# Mutating a minibinder against a RusA family endodeoxyribonuclease

The target, a RusA family crossover junction endodeoxyribonuclease: MIEFTIPLRPVTKKNHQQIRVNGKTGKRYIAQSEAYREYEQQCELLIPAEYKQRIDRPVNVKAVYYMPQARRVDLTNLNSALHDVLVKAEVLKDDSSLSPRIVVGTDGSRVEVDRDNPRTEVEITEAGE

The starting 63-residue minibinder: GEKEYDEQIKKIAEYAKPKIIALARGMNPKEIRKLLKIYKRNMPKKLFKLVRPIVEKVLKEKQ

Here is the predicted structure of the unmutated complex.
Amino acid sequence: MIEFTIPLRPVTKKNHQQIRVNGKTGKRYIAQSEAYREYEQQCELLIPAEYKQRIDRPVNVKAVYYMPQARRVDLTNLNSALHDVLVKAEVLKDDSSLSPRIVVGTDGSRVEVDRDNPRTEVEITEAGE
Amino acid sequence: GEKEYDEQIKKIAEYAKPKIIALARGMNPKEIRKLLKIYKRNMPKKLFKLVRPIVEKVLKEKQ
């Protein structure tokens, strides 16, 4: 279906959300980590429009994550962050609990190291084809 | 290879350029300097080399 590169240092979501205070209202709210929010906003800017297809059929998402350092990182956490970003950036249709799952596999996904060119190479293919 | 990746980075930078300009123009100079630090931290060197002058031009316009 589609294949593209996200030229950014890969991120994970933290295991817990941060509680923050709105400076205008004084109300508390739950926020995503700063690293994830930066990544999400940058992906919306950097993913070309031709890939923002709002895919609404079951897919396998293969992602090769090139980390800037050889550190232990959980592939499941990397996938979770990427899949949320792909929905937010309109590459995939919103995968709500009331609709069929869009991402049904992550076959071929792995972690690599590239100090100079941290990135994610993404390949989205129809599931079961 | 390396030429294909370089061309891809160049295309991404050109695609993102007007959006980066619009984003930076909505910021004060302190926020723009923070944006540069974020991009330097998160982008590979080849991409940041192309993006940095875009952001710095907007910063210069506001100083």
């Amino acid at each position: 279906m589609i294949e593209f590169t996200i030229p950014l240092r890969p991120v994970t979501k933290k295991n817990h959300q941060q509680i923050r205070v709105n400076g205008k209202t004084g109300k508390r709210y739950i926020a995503q980590s700063e690293a994830y929010r930066e990544y999400e906003q940058q992906c919306e800017l950097l993913i070309p429009a031709e890939y923002k297809q709002r895919i609404d059929r079951p897919v396998n998402v293969k992602a090769v994550y090139y980390m800037p350092q050889a550190r232990r990182v959980d592939l499941t956490n990397l996938n979770s962050a990427l899949h949320d970003v792909l929905v937010k950036a309109e590459v995939l249709k919103d995968d709500s609990s009331l609709s069929p799952r869009i991402v049904v596999g992550t076959d071929g996904s792995r972690v690599e190291v590239d100090r100079d060119n941290p990135r994610t190479e993404v390949e989205i293919t129809e599931a079961g084809e | 290879g390396e030429k294909e990746y370089d061309e891809q980075i160049k295309k991404i930078a050109e695609y993102a350029k007007p959006k980066i300009i619009a984003l930076a123009r909505g910021m004060n100079p302190k926020e723009i300097r923070k944006l540069l630090k974020i991009y330097k931290r998160n982008m590979p060197k080849k991409l940041f080399k192309l993006v940095r002058p875009i952001v710095e031009k907007v910063l210069k316009e506001k100083q």

The site on the target combines a nonpolar patch around Pro7, Leu45 and Leu46, polar helix residues Glu38 and Gln42, and a loop carrying Asp116, Asn117 and Pro118. Each step mutates the parent, the best design so far. All structures and binding effects here are computed, not measured.

## Step 1: Lys19→Arg

Does the Lys19→Arg variant bind less or more avidly than the parent?

Prediction: Less avidly.

Lys19, in binder helix 1, rests against target Leu45, near the like charge of Lys52. Arginine keeps that charge on a bulkier tip, but the variant cannot be placed reliably, leaving the cause unclear.

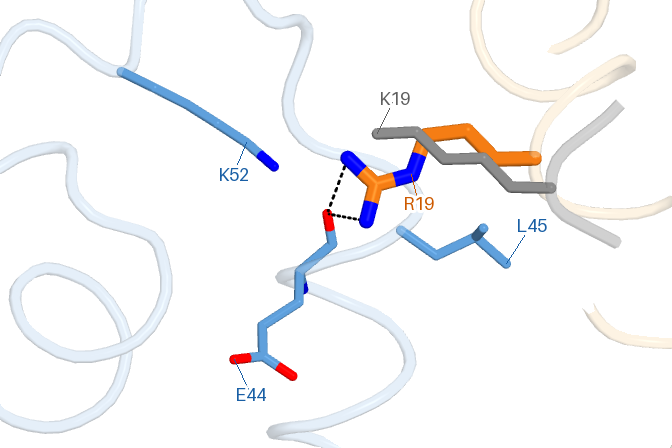
Lys19→Arg near target Glu44, Leu45 and Lys52, with the old side chain gray, the new one orange and target residues blue. These views use one predicted model apiece and draw its polar contacts as dashes; the text counts only contacts that most of the models share.

## Step 2: Tyr39→Lys

What does Tyr39→Lys do to affinity?

Prediction: Lowers it sharply.

Tyr39, in binder helix 2, lies against target Gln42. Lysine replaces a broad ring with a flexible, charged chain, which may cover this surface poorly. No dependable binding mode emerges.

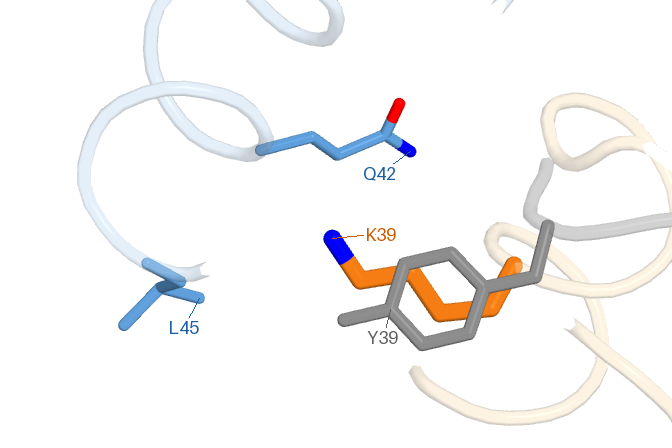
Tyr39→Lys beside target Gln42 and Leu45.

## Step 3: Ile12→His and Tyr39→Leu

Briefly: Ile12→His with Tyr39→Leu, and binding?

Prediction: Greatly impairs it.

Binder Ile12, in helix 1, meets target Pro7 and Leu46. Histidine brings polarity to that greasy spot, while leucine removes the ring facing Gln42. Either could be responsible, and the variant's placement is uncertain.

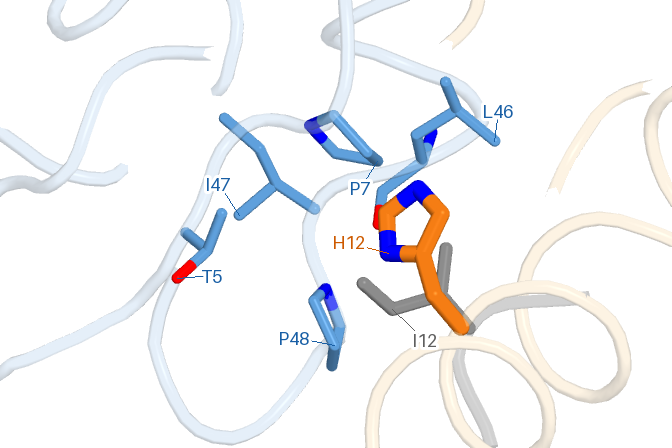
Ile12→His, overlaid on the parent's pose, near target Pro7, Leu46 and Pro48.

## Step 4: Ile12→Met and Tyr39→Asn

Do Ile12→Met and Tyr39→Asn leave binding intact?

Prediction: No, they impair it.

Methionine is nonpolar enough for target Pro7 and Leu46 but floppier than isoleucine, and asparagine offers Gln42 much less surface than tyrosine. Without a trustworthy complex, the two effects cannot be separated.

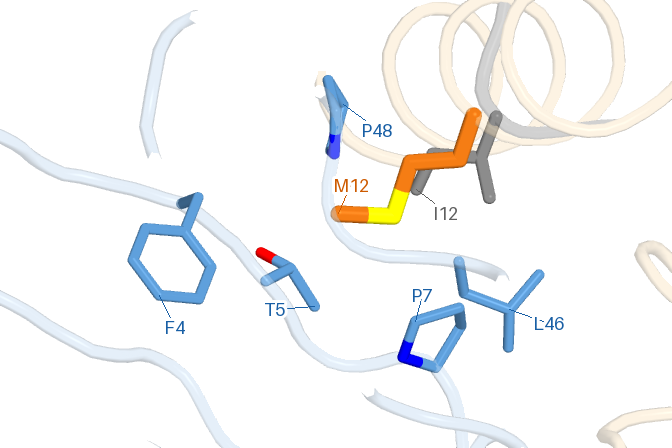
Ile12→Met near target Pro7, Leu46 and Pro48.

## Step 5: Tyr39→Gln and Arg41→Glu

With Tyr39→Gln and Arg41→Glu, is binding less or more avid?

Prediction: About equally avid.

Binder Gln39 only grazes target Gln42. Reversing the charge at 41 removes a salt bridge to target Glu38 and a backbone hydrogen bond to Arg9, and binder Asn42 loses its bond to Glu38. A new salt bridge between binder Lys34 and target Glu34 may compensate. The parent stays.

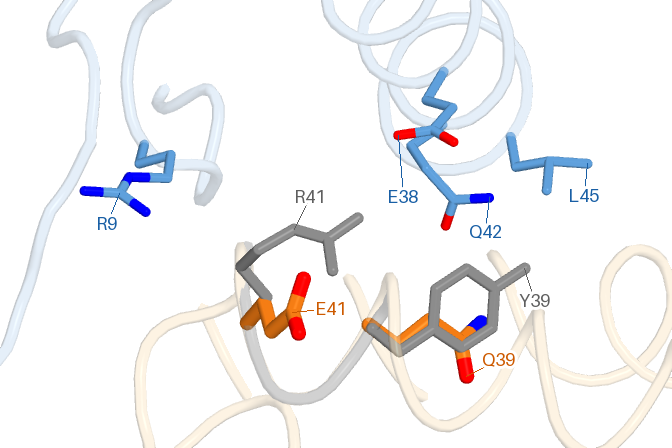
Tyr39→Gln and Arg41→Glu near target Arg9, Glu38 and Gln42.

## Step 6: Ile12→Met and Lys46→Leu

What do Ile12→Met and Lys46→Leu do to affinity?

Prediction: Lower it.

Binder Lys46, in helix 3, just brushes target Asn117, a polar neighbor with little to offer leucine. Methionine again replaces the isoleucine at Pro7 and Leu46. The docking is too uncertain to show which matters.

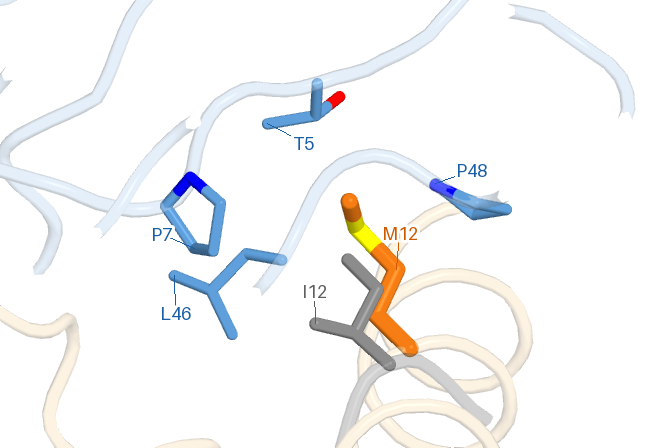
Ile12→Met beside target Thr5, Pro7 and Leu46.

## Step 7: Ala16→Lys

In short, how does Ala16→Lys affect binding?

Prediction: Severely impairs it.

Ala16, in binder helix 1, makes glancing contact with target Leu45 and Leu46. A long, charged side chain probably fits badly against these leucines, though there is no reliable structure to confirm it.

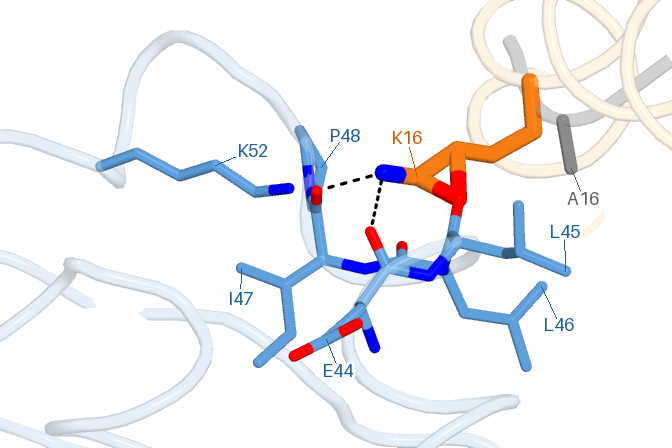
Ala16→Lys near target Leu45, Leu46 and Lys52.

## Step 8: Pro44→Lys

Does binding survive Pro44→Lys intact?

Prediction: No, it is badly impaired.

Pro44, in the binder loop between helices 2 and 3, nestles against target Pro7 and Pro118. Lysine may be too long or too charged for that space. The model finds no convincing placement.

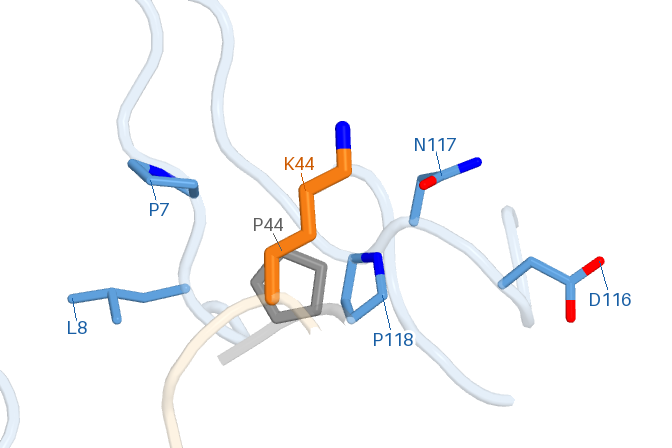
Pro44→Lys near target Pro7, Asn117 and Pro118.

## Step 9: Tyr15→Arg and Lys46→Glu

Does Tyr15→Arg with Lys46→Glu bind less or more avidly?

Prediction: Far less avidly.

Tyr15, in binder helix 1, covers target Ile47, Pro48 and Ala49 and hydrogen bonds to the Ala49 backbone. Losing that ring seems costlier than reversing a peripheral charge near Asn117, but the mutations come together and the complex is unresolved.

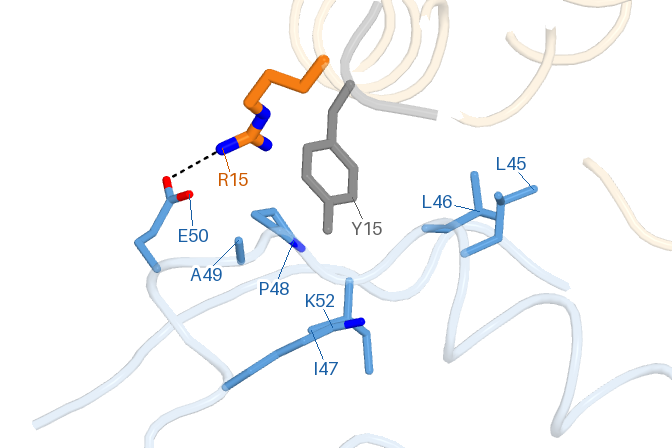
Tyr15→Arg near target Ile47, Pro48 and Ala49.

## Step 10: Tyr39→Phe

What happens to affinity with Tyr39→Phe?

Prediction: It rises sharply.

Binder Phe39 keeps the contact with target Gln42 and adds Leu45. Dropping the hydroxyl plausibly lets the ring settle against nonpolar surface. Binder Leu23 also reaches Leu45 and Lys46 hydrogen bonds to target Asn117, although Asn42 loses its backbone bond to target Arg9. This becomes the parent.

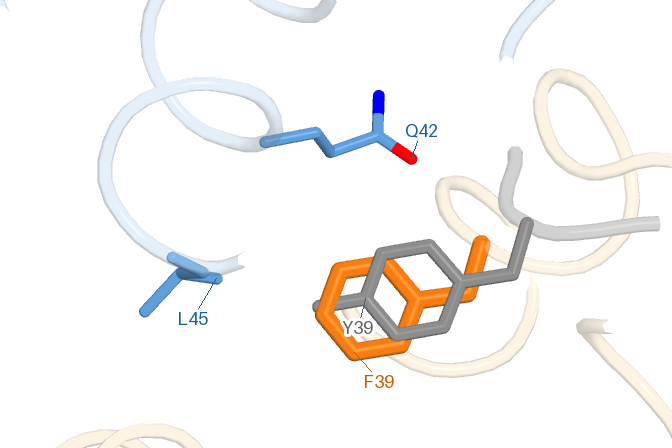
Tyr39→Phe beside target Gln42 and Leu45.

## Step 11: Ile20→Gly

Briefly: Ile20→Gly and binding?

Prediction: Greatly impairs it.

Binder Ile20 only skims target Leu45, so that contact hardly explains the loss, and the variant has no credible docking. Glycine favors helices poorly and may undermine helix 1 itself.

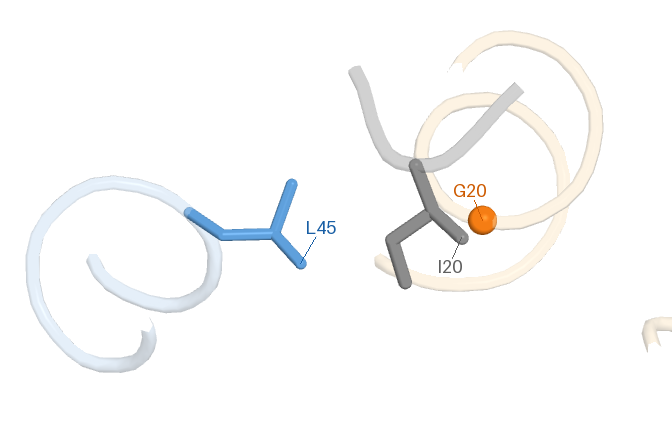
Ile20→Gly near target Leu45.

## Step 12: Tyr5→Gln and Ile12→Met

Do Tyr5→Gln and Ile12→Met leave binding intact?

Prediction: No, they impair it severely.

Binder Tyr5, early in helix 1, leans on target Asn117 and Arg119; glutamine offers just a hydrogen bond to Asn117. Met12 keeps Pro7 and Leu46 and adds Pro48, yet binder Ile9, Arg41 and Pro44 lose contacts with Pro7, Arg9 and Pro118, respectively. Methionine has appeared in three losing variants, though never alone.

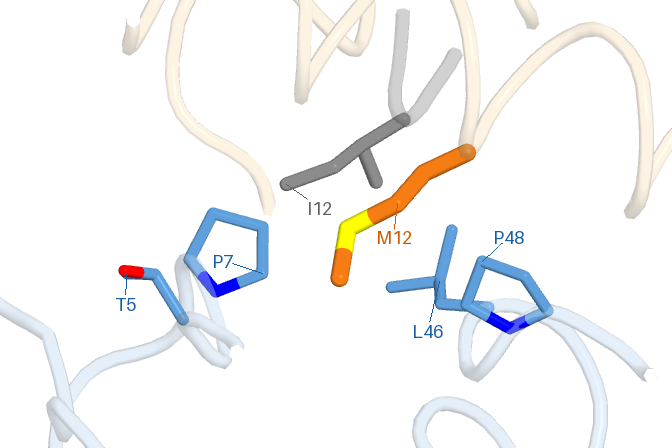
Ile12→Met near target Pro7, Leu46 and Pro48.

## Step 13: Lys19→Arg and Pro44→Ser

Is binding less or more avid with Lys19→Arg and Pro44→Ser?

Prediction: More avid.

Unlike proline, serine has a backbone NH, and binder Ser44 forms a backbone hydrogen bond with target Pro7. Binder Asn42 and Lys45 also pair backbones with target Arg9 and Asp116, though the new Leu23 contact and Lys46 hydrogen bond from step 10 go. Arg19 bonds to the backbone of target Glu44 and Leu45, where lysine used Glu44 and Ile47.

Arginine alone lost on an earlier parent, which suggests the loop drives the gain, but serine is never tested alone. Both carry forward.

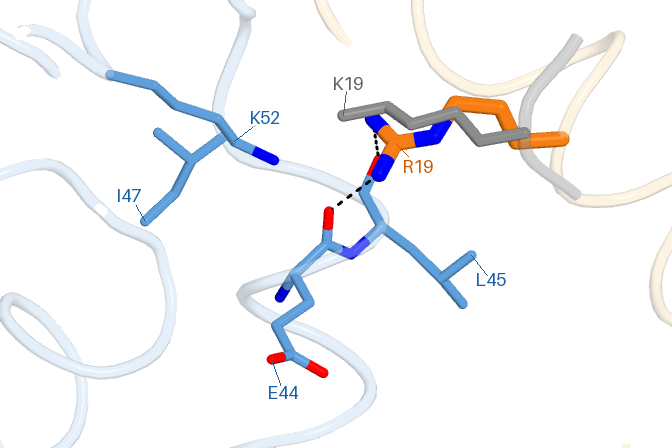
Lys19→Arg near target Glu44, Leu45, Ile47 and Lys52.

## Step 14: Ser44→Ala and Lys49→Glu

What do Ser44→Ala and Lys49→Glu do to affinity?

Prediction: Leave it about unchanged.

Binder Ala44 keeps the backbone bond to target Pro7 and the contacts with Pro7 and Asn117, so the hydroxyl looks dispensable. Position 49 has no lasting target contact with either charge. Binder Tyr5 gains a hydrogen bond to Asn117, while Lys45 loses a salt bridge to Asp116. The parent stays.

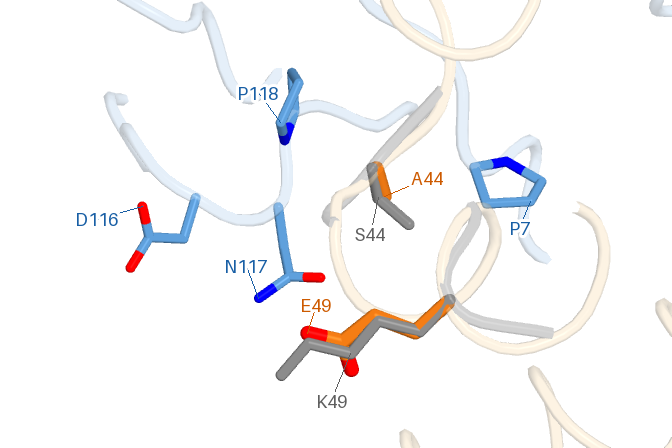
Ser44→Ala and Lys49→Glu, with target Pro7, Asp116 and Asn117.

## Step 15: Phe39→Leu and Asn42→Gln

In short, how do Phe39→Leu and Asn42→Gln affect binding?

Prediction: They greatly impair it.

Binder Leu39 still touches target Gln42, but without a flat ring. The longer amide at binder position 42 keeps the backbone bond to Arg9 but loses the hydrogen bond to Glu38. Binder Lys46's backbone bond to Asn117 also disappears. Either mutation could be to blame.

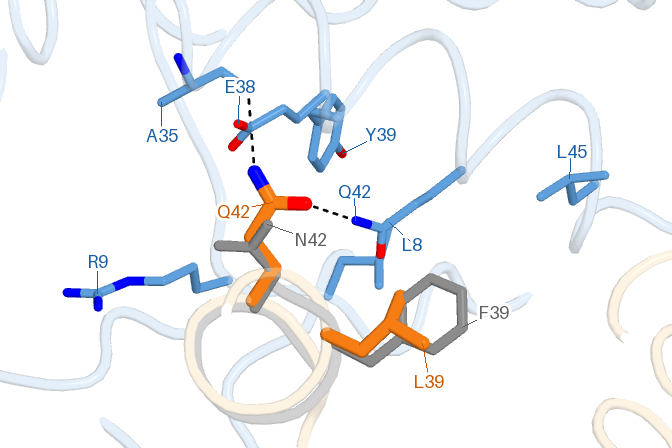
Phe39→Leu and Asn42→Gln near target Arg9, Glu38 and Gln42.

## Step 16: Ile9→Val and Leu47→Phe

Is binding intact after Ile9→Val and Leu47→Phe?

Prediction: Yes, and it improves.

The shorter Val9 in binder helix 1 lets go of target Pro7. In helix 3, Phe47 meets Pro7 and Leu46 as leucine did, perhaps filling space that valine frees. Binder Ser44 shifts its packing from Pro7 to Pro118, Lys45 gains a backbone bond to Asn117, and Ile12 loses Leu46. The pair shares the credit and enters the parent.

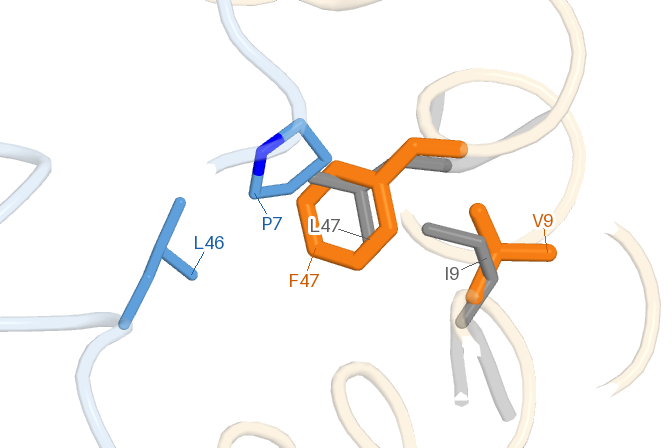
Ile9→Val and Leu47→Phe beside target Pro7 and Leu46.

## Step 17: Phe39→Arg

Does the Phe39→Arg variant bind less or more avidly?

Prediction: Less avidly.

Where the ring sat against target Gln42, arginine only grazes Gln42 and Glu38. Binder Arg41 and Asn42 both lose their polar links to Glu38, though Asn42 now touches Arg9. The added charge apparently cannot replace the ring's fit.

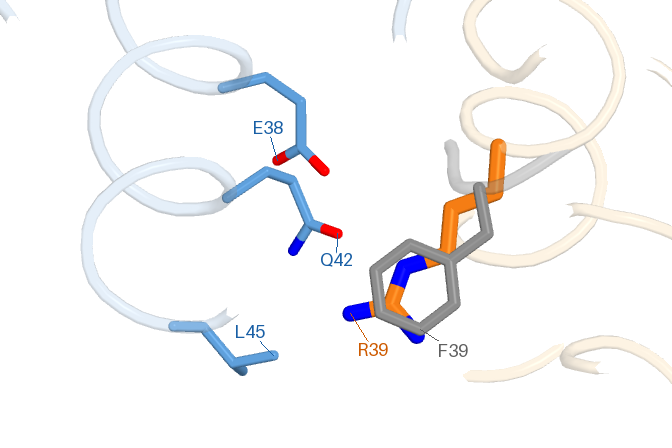
Phe39→Arg near target Glu38, Gln42 and Leu45.

## Step 18: Ile12→Leu

What does Ile12→Leu do to affinity?

Prediction: Leaves it essentially unchanged.

Binder Leu12 keeps target Pro7 and adds Pro48, while Tyr15 slips off target Ile47. Similar size and greasiness seem to make this an even trade, and the parent keeps isoleucine.

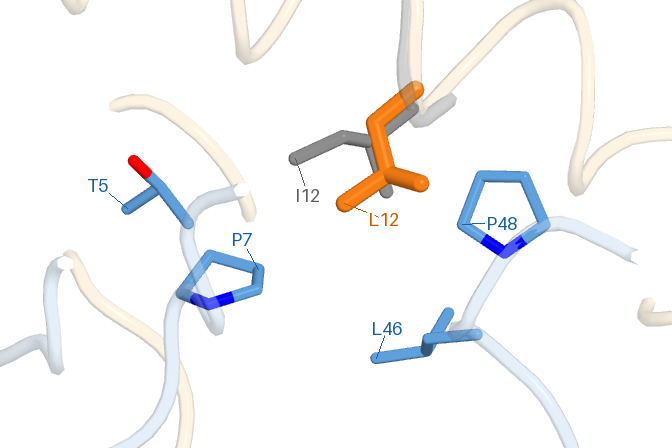
Ile12→Leu near target Pro7, Leu46 and Pro48.

## Step 19: Lys46→Asp

Briefly: Lys46→Asp and binding?

Prediction: No real effect.

Binder Asp46 retains lysine's backbone bond and packing with target Asn117. Its side chain adds a hydrogen bond there, as does Ser44, but binder Lys45 loses its salt bridge to Asp116. These changes may cancel, and the parent stands.

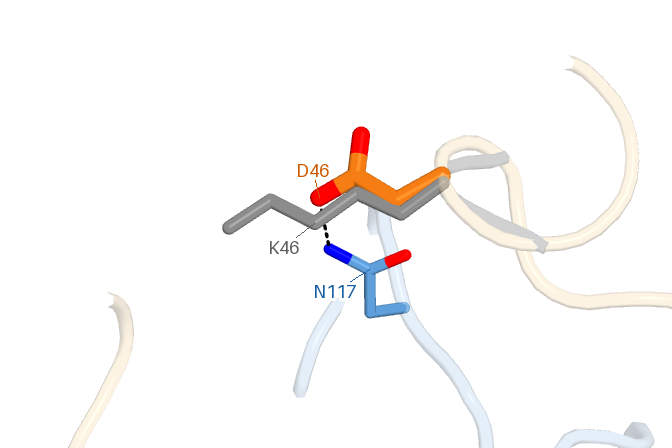
Lys46→Asp beside target Asn117.

## What this target wants from a binder

The best design is the step 16 variant, carrying Ile9→Val, Lys19→Arg, Tyr39→Phe, Pro44→Ser and Leu47→Phe. It has a confidently modelled interface and is predicted to bind far better than the start.

Its sequence: GEKEYDEQVKKIAEYAKPRIIALARGMNPKEIRKLLKIFKRNMSKKFFKLVRPIVEKVLKEKQ

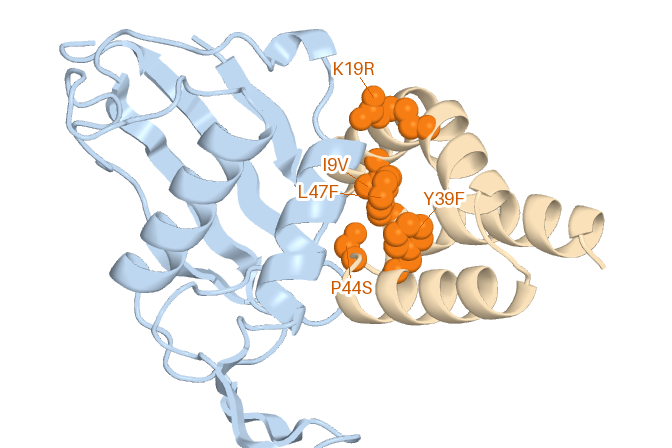
The final complex, with the target pale blue, the binder pale orange and side chains that differ from the start as orange spheres.

The predictions favor nonpolar cover for the target's prolines and leucines: isoleucine or leucine at binder position 12, and Phe47 paired with Val9. At 39, facing target Gln42, phenylalanine is the clearest single gain. Binder Tyr5 and Tyr15 look worth keeping, although each was only replaced alongside another mutation.

They also favor a small residue with a free backbone NH at 44, serine or alanine, in a stretch that hydrogen bonds to the backbone of target Pro7, Arg9 and Asp116. Binder Arg41 and Asn42 engage target Glu38, though one variant loses both links without a net cost. Arg19 is supported only in company with Ser44, while positions 46 and 49 appear to tolerate either charge.

The mutations to avoid, by these predictions, are lysine at 16 or 44, lysine or arginine at 39, and glycine at 20. Histidine or methionine at 12 and leucine at 39 are suspect too, having appeared only in losing pairs.